Target, a dynein light chain from Steinernema: MADAHMSIVKSTLTPTQKSFAIQCASESLEMYANNKSQLYKRIAREFNDKFGSGWQCCSDSDVECDEAICLKMDSTNIVIFKRKK

Starting antibody Fv: VH: QVQLVESGAEVKKPGSSVKVSCKASGGSSSLFTASWVRQAPGQGPEWMGGIIPILDEIKYAPKFQGRVTITADDFAGTVYMELSSLRSEDTAMYYCAKAGWFERTPILYVWGKGTTVTVSS VL: QSVLTQPPSVSAAPGQKVTISCSGSSSNIGSRYVSWYQQLPGTAPKLLIYDDDDRPSGIPDRFSGSKSGTSATLGITGLQTGDEADYYCGTSDSSLGNSAVFGGGTKLTVL

Co-folded model of the target and the binder:
């Protein structure tokens, strides 16, 4: 796990989804420190496996979505979201 | 740089119990998703169980169900494994590991150095 | 006896390529992601490959993983004497309550 502080910048997710997002992001950052494309891909896959299809993950906080959490650790933004239909 | 530190080696008699602790060093004292794995001399690793403390989820391998208890202490930032009714075949190296347990398959991406439990009369 | 079967040993010369197989079933490798672990003599296992073919940070690309059907393969190219170790495949098994399972291991000797 990364030792740096992770903060929640914004969230509209349920408490269970939020807890899973924090854990998943922390573990994925530890595994993919130097490969951000794999980082986001893994986080999205884990969220879809846990909570059903439609979840995406990227660094861009400007996405238009119904449900999202935005996490920040150091210079890395992690946005987990479900796009509007 | 983050390492897992298990409690020290133990020698136990048959029929007794052992409780091993595990804590991450060199960082925050946050709890983590953990697995416990043992390895008898000359053999492959054997998964005993795991815990996702932030979700209150615990799973045990069927072989150890009823003898193993995995717990976590938020204030101590520590994960524990207790194995009861010890027998000589429980002599092994015991590891804790950070696990990515999201899809039914744990990924053990950080391992402790392990601690020896010896069961002898 | 593990539900995942690996050859007990493989060997090759420095600079060569070796593959290590892991055979399972539809309840494990056939439906679940596979990881590979390296255990150097006297040390704890270390993750080499996860999710069938992904490498964590710090693992060189001469280590590769693949999966076909109910079998997984670890490939190691450019063998070095420091690669002498035991190698284990790992996954989970639905018939064992979704427990994690490991292969019995393969000892790699670099001659």
């Amino acid at each position: 796990m990364a030792d740096a502080h992770m903060s929640i910048v914004k969230s509209t997710l349920t408490p269970t989804q939020k807890s899973f997002a924090i854990q998943c992001a922390s573990e994925s950052l530890e595994m993919y420190a130097n490969n951000k494309s794999q980082l986001y891909k893994r986080i999205a896959r884990e969220f879809n496996d846990k909570f059903g299809s439609g979840w995406q993950c990227c660094s861009d906080s400007d996405v238009e979505c119904d449900e999202a959490i935005c996490l920040k650790m150091d210079s890395t933004n992690i946005v987990i979201f479900k796009r509007k239909k | 740089q983050v390492q897992l530190v298990e409690s020290g080696a133990e020698v136990k008699k048959p029929g007794s119990s052992v409780k091993v602790s595990c804590k991450a060093s060199g960082g925050s004292s946050s709890l983590f998703t953990a697995s416990w794995v043992r390895q008898a001399p000359g053999q492959g690793p054997e998964w005993m169980g795991g815990i996702i403390p932030i979700l209150d989820e615990i799973k045990y391998a069927p072989k150890f169900q009823g003898r193993v208890t995995i717990t976590a202490d938020d204030f101590a930032g520590t994960v524990y494994m207790e194995l009861s009714s010890l027998r000589s075949e429980d002599t092994a190296m015991y590891y804790c590991a950070k696990a990515g347990w999201f899809e039914r398959t744990p990924i053990l991406y950080v391992w402790g150095k392990g601690t020896t439990v010896t069961v002898s009369s | 006896q593990s539900v995942l079967t690996q050859p007990p040993s493989v060997s090759a010369a420095p600079g060569q390529k070796v593959t290590i197989s892991c055979s399972g079933s539809s309840s494990n490798i056939g439906s679940r992601y596979v990881s590979w672990y390296q255990q150097l003599p006297g040390t704890a296992p270390k993750l080499l490959i996860y999710d069938d073919d992904d490498r964590p940070s710090g693992i060189p690309d001469r280590f590769s993983g693949s999966k076909s059907g109910t079998s997984a393969t670890l490939g190691i190219t450019g063998l070095q004497t420091g690669d002498e170790a035991d190698y284990y495949c790992g996954t989970s098994d639905s018939s064992l309550g979704n427990s994690a399972v490991f292969g019995g291991g393969t000892k790699l000797t670099v001659l």

The site was a mostly helical surface of the target, running from Thr16 to Lys50. It included the nonpolar side chains of Phe20, Met31 and Tyr32, the acids Glu27, Glu30, Glu46 and Asp49, and the basic Arg42, Arg45 and Lys50. Binder residues are marked HC (heavy chain) or LC (light chain) and numbered sequentially along each chain; residues without a chain label belong to the target. All structures and outcomes were in silico predictions, with nothing measured.

At the start, CDR-H2 lay against Ser19, Phe20 and Gln23, while HC Tyr109 and LC Tyr50 both met Met31. Salt bridges joined HC Glu57 to Lys50, HC Lys98 to Glu30, and LC Asp51 to Arg42 and Arg45. Each variant was built on the running best and compared with it.

HC G26A performed on a par with the starting design in silico. The CDR-H1 glycine had only grazed Asp3, and the alanine made no lasting contact. An added methyl group at this edge of the interface apparently mattered little, and the mutation was not kept.

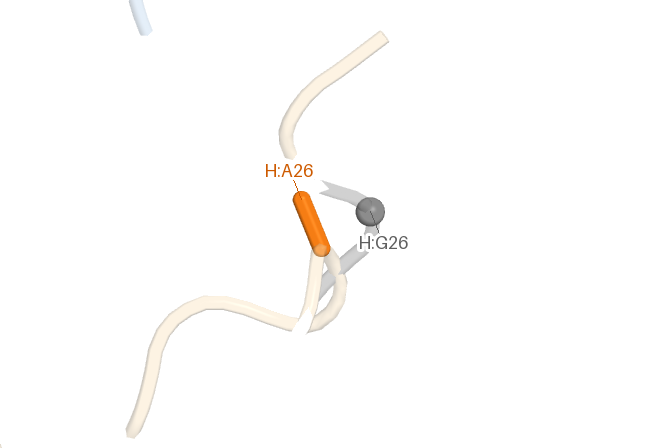
HC G26A, with no target residue near enough to draw; close-ups show the old side chain in gray, the new one in orange and target residues in blue. Dashes in these pictures mark polar contacts in a single prediction; the text counts only contacts that most of the models share.

HC S28T with HC F102Y also matched the starting design in silico. In CDR-H1, the threonine lost the serine's faint contact with Asp3. In CDR-H3, the tyrosine rested against Arg42 and Glu46, which the phenylalanine had only brushed. The closer contact brought the pair no net advantage, and neither mutation was carried forward.

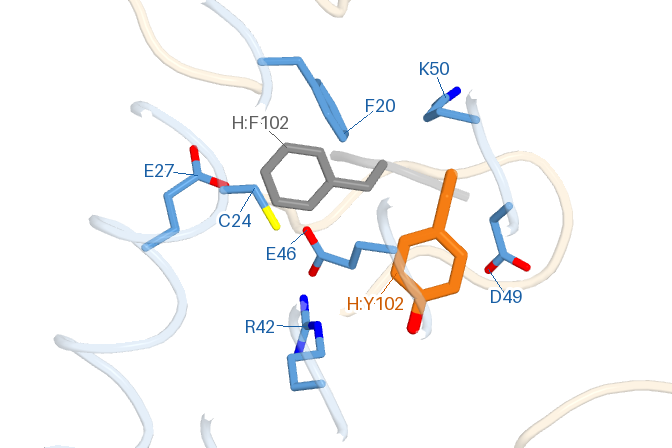
HC F102Y among target residues including Arg42, Glu46, Asp49 and Lys50.

HC I54V outperformed the starting design in silico and became the running best. The CDR-H2 isoleucine had lain against Ser19 and Gln23; valine kept both and added Phe20. Being one carbon smaller but still branched and nonpolar, it may have let the loop settle closer to the aromatic ring.

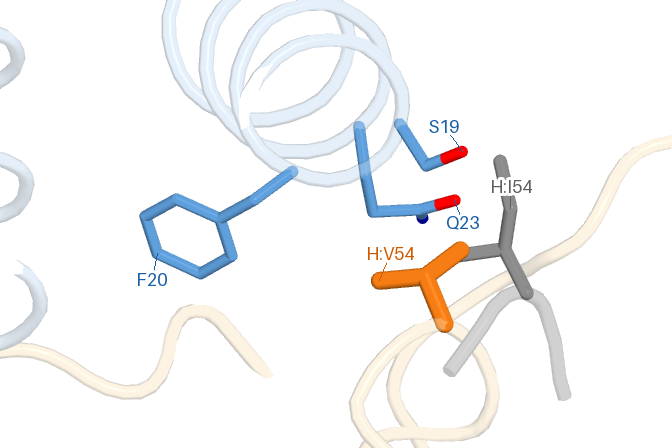
HC I54V beside Ser19, Phe20 and Gln23.

LC S57F left predicted performance essentially unchanged. In the running best, this CDR-L2 serine skimmed Met31, Ala33 and Asn34, and the phenylalanine only skimmed Met31. The large ring seemed to find no surface to bury itself against, so the serine stayed.

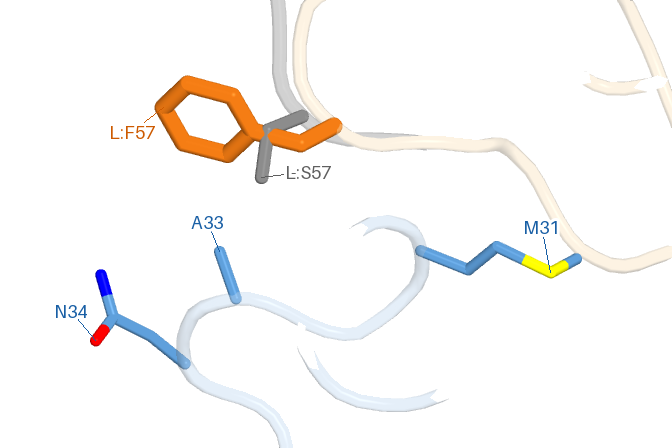
LC S57F near Met31, Ala33 and Asn34.

The combination of HC V54N, HC Y109N and LC S57L underperformed in silico. The variant could not be placed reliably on the target, so its new contacts were unknown. It had given up the valine against Phe20 and the CDR-H3 tyrosine that covered Glu27, Glu30 and Met31 and hydrogen bonded to Glu30, along with a peripheral serine. Small polar asparagines were plausibly poor substitutes for those packing surfaces, though no single mutation could be blamed.

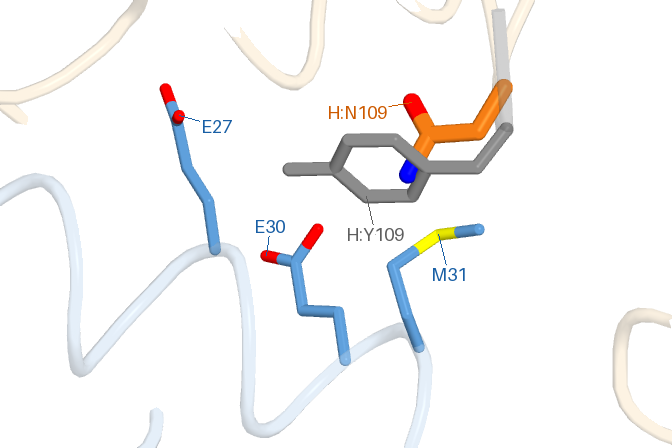
HC Y109N with Glu27, Glu30 and Met31.

On its own, HC K98G underperformed the running best in silico. The lysine at the base of CDR-H3 had formed a salt bridge with Glu30, whereas glycine made no stable contact. HC Tyr109 also lost its hydrogen bond to Glu30, and HC Val2 came to rest against that residue. A nonpolar neighbor was probably little compensation for the acid's lost partners, and glycine may have loosened the loop as well.

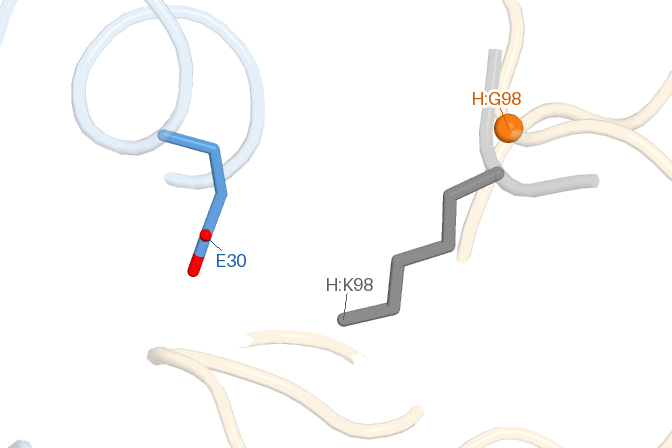
HC K98G and Glu30.

HC T33V, HC E57T and HC G100R together underperformed by a wide margin in silico, leaving no dependable binding geometry. In the running best, HC Thr33 in CDR-H1 hydrogen bonded to Glu27 through both side chain and backbone, HC Glu57 in CDR-H2 paired with Lys50, and HC Gly100 in CDR-H3 just reached Glu27. The mutations removed a hydroxyl and a negative charge and introduced a long cation where there had been no side chain. Any of these could have contributed.

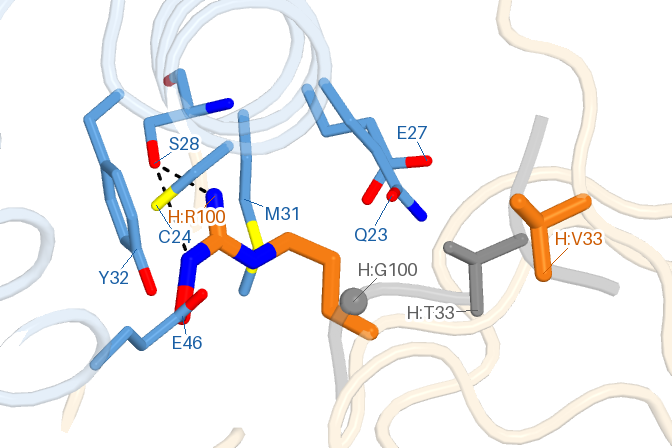
HC G100R and HC T33V among target residues including Gln23, Glu27, Ser28, Met31 and Tyr32.

A variant carrying HC F32D, HC T33F and LC Y33F likewise underperformed heavily in silico, and its position on the target was unresolved. HC Phe32 had been in marginal contact with Gln23 and Glu27, as had LC Tyr33 in CDR-L1 with Arg45. The aspartate risked repelling Glu27, and a phenylalanine at HC 33 could not supply the threonine's side-chain hydrogen bond. Both heavy losses so far involved HC Thr33, which suggested, without isolating it, that it mattered.

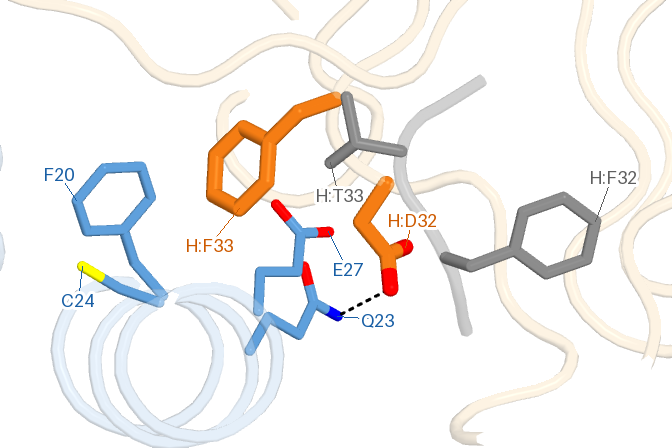
HC T33F and HC F32D near Phe20, Gln23, Cys24 and Glu27.

With HC L55R, HC E57P and LC Y33S, the design underperformed in silico and again had no trustworthy placement. HC Leu55 had nestled against Phe20 and Lys50, HC Glu57 had bridged to Lys50, and LC Tyr33 had brushed Arg45. Adding a positive charge beside Lys50 while removing its acidic partner was a plausible cause, although proline might also have distorted CDR-H2.

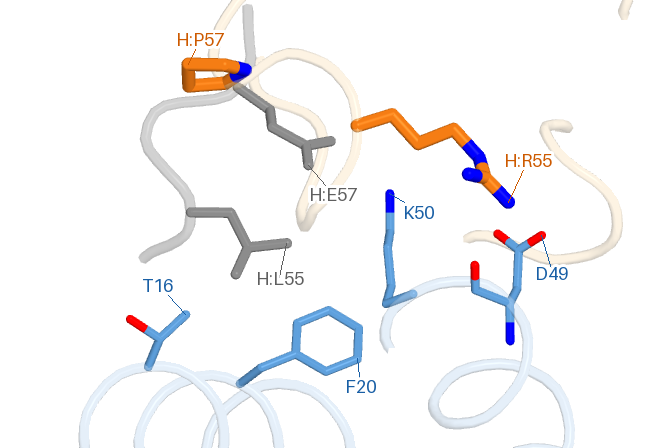
HC L55R and HC E57P overlaid on the earlier design's pose, with Thr16, Phe20, Asp49 and Lys50.

HC F32Y ran level with the running best in silico. Tyrosine made the same glancing contacts with Gln23 and Glu27 as phenylalanine, and its hydroxyl found no evident target partner. Either ring appeared acceptable, and the phenylalanine was retained.

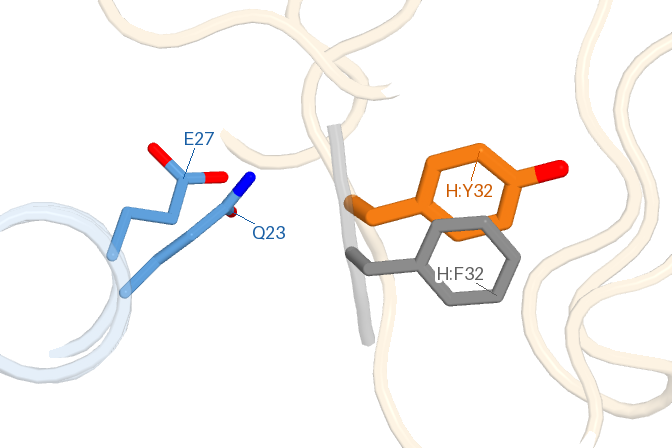
HC F32Y next to Gln23 and Glu27.

HC K98V underperformed in silico. No reliable complex emerged, but valine could not have reproduced the lysine's salt bridge to Glu30. Since glycine and valine had each lost ground as single mutations, the lysine's charge or reach seemed a better explanation than backbone flexibility alone.

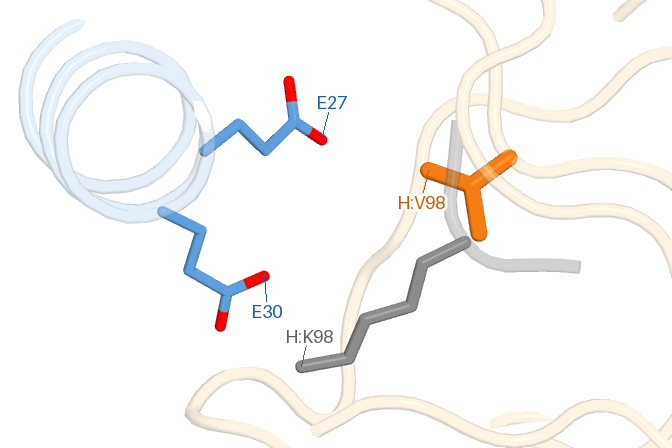
HC K98V with Glu27 and Glu30.

Pairing HC T105D with LC Y33I gave a variant that outperformed the running best in silico, and both mutations were carried forward. The CDR-H3 threonine had made no persistent contact, whereas the aspartate formed a salt bridge with Arg45. The isoleucine packed against the same arginine, which the tyrosine had scarcely reached. An arginine offers both a charged tip and a nonpolar stem, so the two mutations may have been complementary, though their shares could not be separated. Elsewhere, HC Glu103 gained a salt bridge to Lys50, and HC Arg104 came close to the like-charged Arg45.

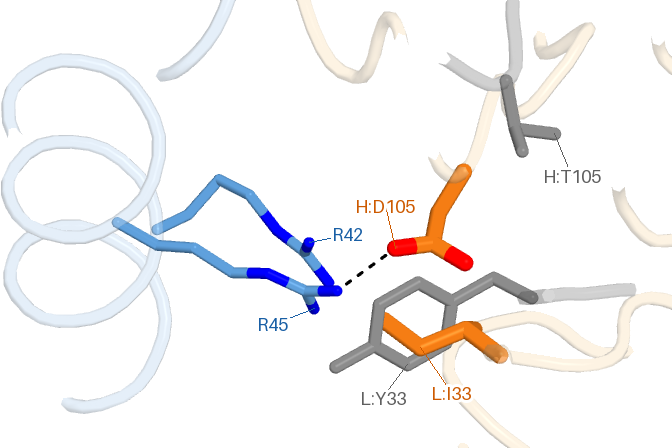
LC Y33I and HC T105D with Arg42 and Arg45.

HC Y109R with LC D54L underperformed the new running best in silico. The arginine still lay against Glu30 and Met31, but it hydrogen bonded to the backbone of Glu30 and formed no salt bridge. In CDR-L2, the leucine exchanged the aspartate's slight contacts with Asn35 and Gln38 for an equally slight one with Tyr32. These modest shifts did not clearly explain the loss.

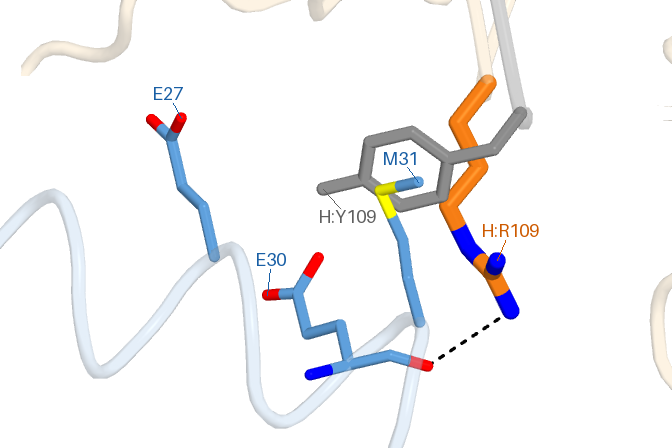
HC Y109R against Glu27, Glu30 and Met31.

The CDR-H2 pair HC I52V and HC V54L also underperformed in silico. HC Val52 packed against Gln23, where the isoleucine had only grazed Lys50. HC Leu54 kept Ser19 and Gln23 but lost Phe20, repeating the pattern of the original isoleucine. HC Leu55 shifted from Lys50 to Ser19, and HC Thr33 lost its backbone hydrogen bond to Glu27. The loop appeared to have been displaced, consistent with a preference for the smaller valine at HC 54, although the other mutation could have shared responsibility.

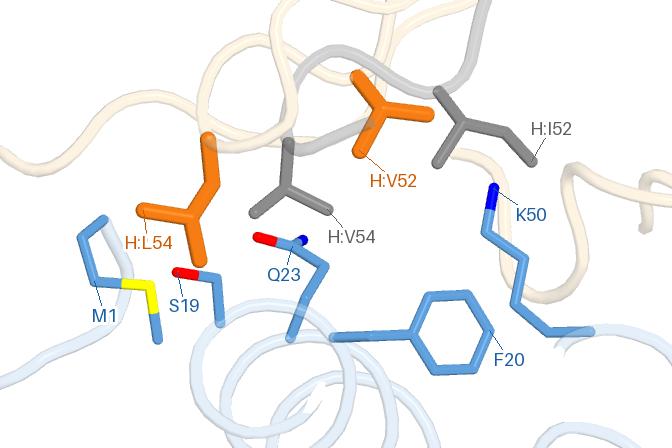
HC V54L and HC I52V with target residues including Ser19, Phe20, Gln23 and Lys50.

HC Y109F combined with LC I33R underperformed in silico. The phenylalanine covered Glu27, Glu30 and Met31 but lacked the hydroxyl that had bonded to Glu30. The new arginine still touched Arg45, now setting one positive charge beside another. LC Asp51 traded a hydrogen bond to Tyr32 for a salt bridge to Arg45, HC Ile107 gained contact with Arg42, and HC Arg104 moved away from Arg45. The new repulsion, the missing hydroxyl or both may have outweighed those gains.

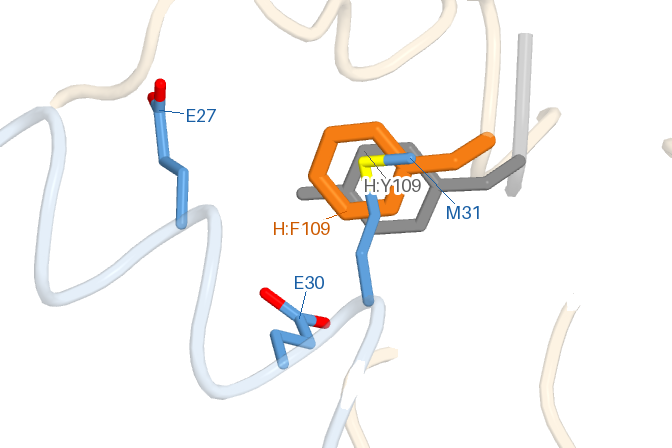
HC Y109F beside Glu27, Glu30 and Met31.

HC I52L, HC I58T and HC E103Y jointly outperformed the running best in silico, and all three were kept. HC Leu52 reached Phe20, while HC 58 stayed clear of the target with either side chain. In CDR-H3, HC Tyr103 gave up the glutamate's salt bridge to Lys50 and instead spread across Phe20, Glu46, Asp49 and Lys50. A neutral ring may have suited this mixed patch better than an acid did. HC Trp101 also gained contacts with Tyr32, Arg42 and Ile43, as HC Phe102 lost its packing against Glu46. Broader packing was the likely benefit, but it could not be assigned to one mutation.

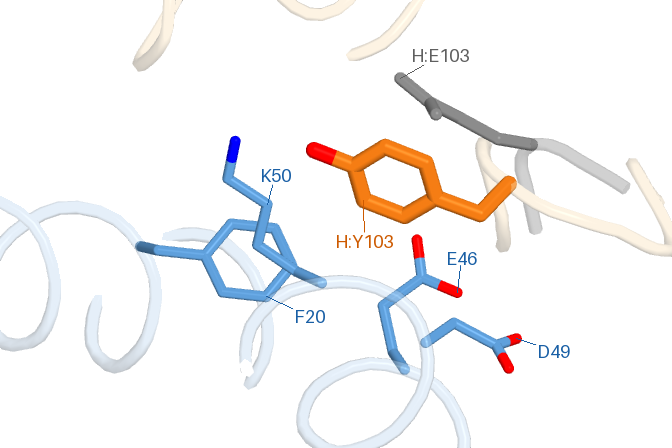
HC E103Y with Phe20, Glu46, Asp49 and Lys50.

Added to that design, HC G100I outperformed it in silico and became the running best. Glycine had hardly touched Met31, whereas isoleucine fitted against Ser28, Met31 and Tyr32, apparently filling a gap with nonpolar bulk. The earlier variant with arginine here had fared badly, so size alone might not suffice, though it had carried other mutations. LC Tyr50 and LC Asp51 gained hydrogen bonds to Asn35 and Gln38, respectively. The improvement came despite lost contacts between HC Trp101 and Cys24, HC Asp105 and Arg42, and LC Ser57 and Asn34.

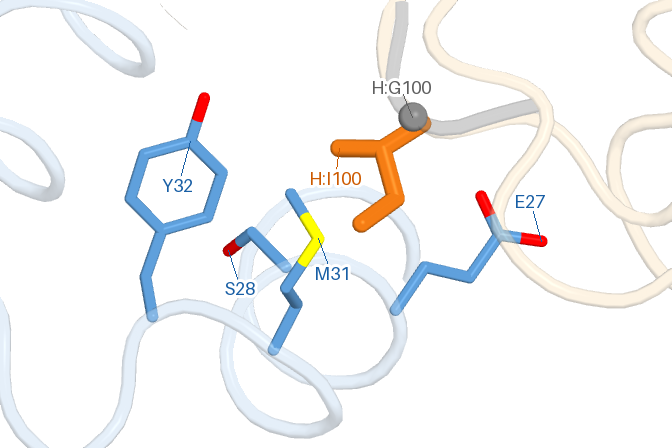
HC G100I among Glu27, Ser28, Met31 and Tyr32.

LC Y50F neither outperformed nor underperformed in silico, and was not adopted. The framework ring still lay against Met31 and Tyr32, without the hydrogen bond to Asn35. HC Trp101 gained contact with Leu39 and LC Pro56 with Met31, while HC Ile107 left Met31. Glu30 lost both its salt bridge to HC Lys98 and its hydrogen bond to HC Tyr109. New packing may have offset these losses, a caution against treating any one polar contact as indispensable.

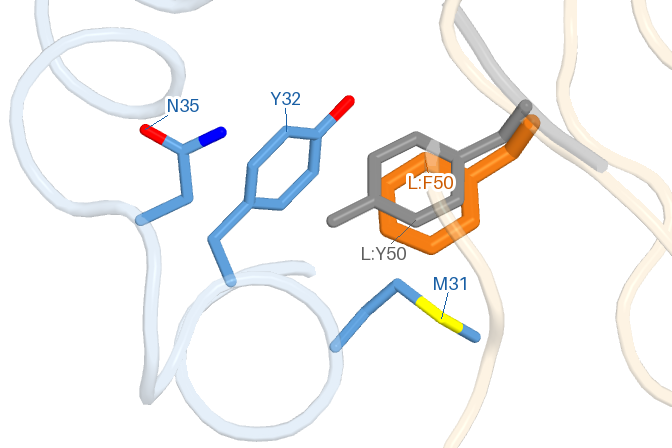
LC Y50F with Met31, Tyr32 and Asn35.

The best design overall carried HC I52L, I54V, I58T, G100I, E103Y and T105D, together with LC Y33I. It far outperformed the starting design in silico, and its interface was predicted with confidence.

Final Fv: VH: QVQLVESGAEVKKPGSSVKVSCKASGGSSSLFTASWVRQAPGQGPEWMGGILPVLDETKYAPKFQGRVTITADDFAGTVYMELSSLRSEDTAMYYCAKAIWFYRDPILYVWGKGTTVTVSS VL: QSVLTQPPSVSAAPGQKVTISCSGSSSNIGSRIVSWYQQLPGTAPKLLIYDDDDRPSGIPDRFSGSKSGTSATLGITGLQTGDEADYYCGTSDSSLGNSAVFGGGTKLTVL

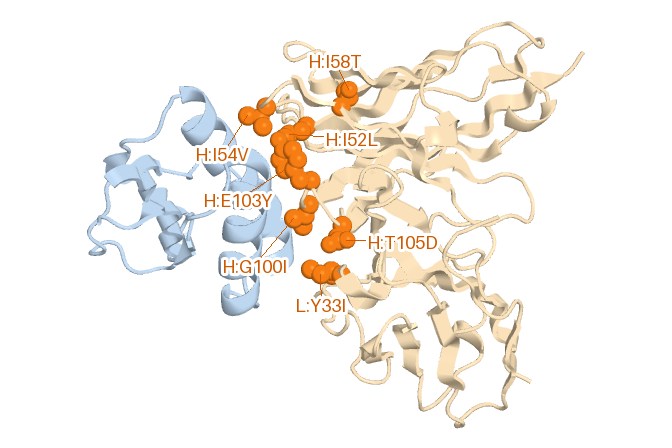
The whole final complex, with the target in pale blue, the binder in pale orange and side chains that differ from the start as orange spheres.

For this target, the predictions favored close nonpolar packing in two areas. Around Phe20, that meant a compact valine at HC 54, leucines at HC 52 and 55, and a tyrosine at HC 103. Around Met31 and Tyr32, it meant isoleucine at HC 100, supported by HC Trp101, HC Ile107 and an aromatic ring at LC 50. Single mutations gave the clearest support for HC Val54, HC Ile100 and HC Lys98, the last facing Glu30.

The favored design also matched the surrounding polar groups, with HC Thr33 at Glu27, HC Tyr109 at Glu30, HC Glu57 at Lys50 and HC Arg104 at Asp49. The arginine patch took acids, HC Asp105 at Arg45 and LC Asp51 at Arg42, alongside the nonpolar LC Ile33, which ended up against Arg42. The predictions argued against replacing HC Lys98 with small uncharged residues. Less directly, from combined mutations, they argued against replacing HC Thr33 or HC Tyr109, enlarging HC Val54, or adding positive charge beside Arg45 or Lys50. The changes tried at HC 26, HC 28 and LC 57, on the rim of the interface, offered no predicted gain.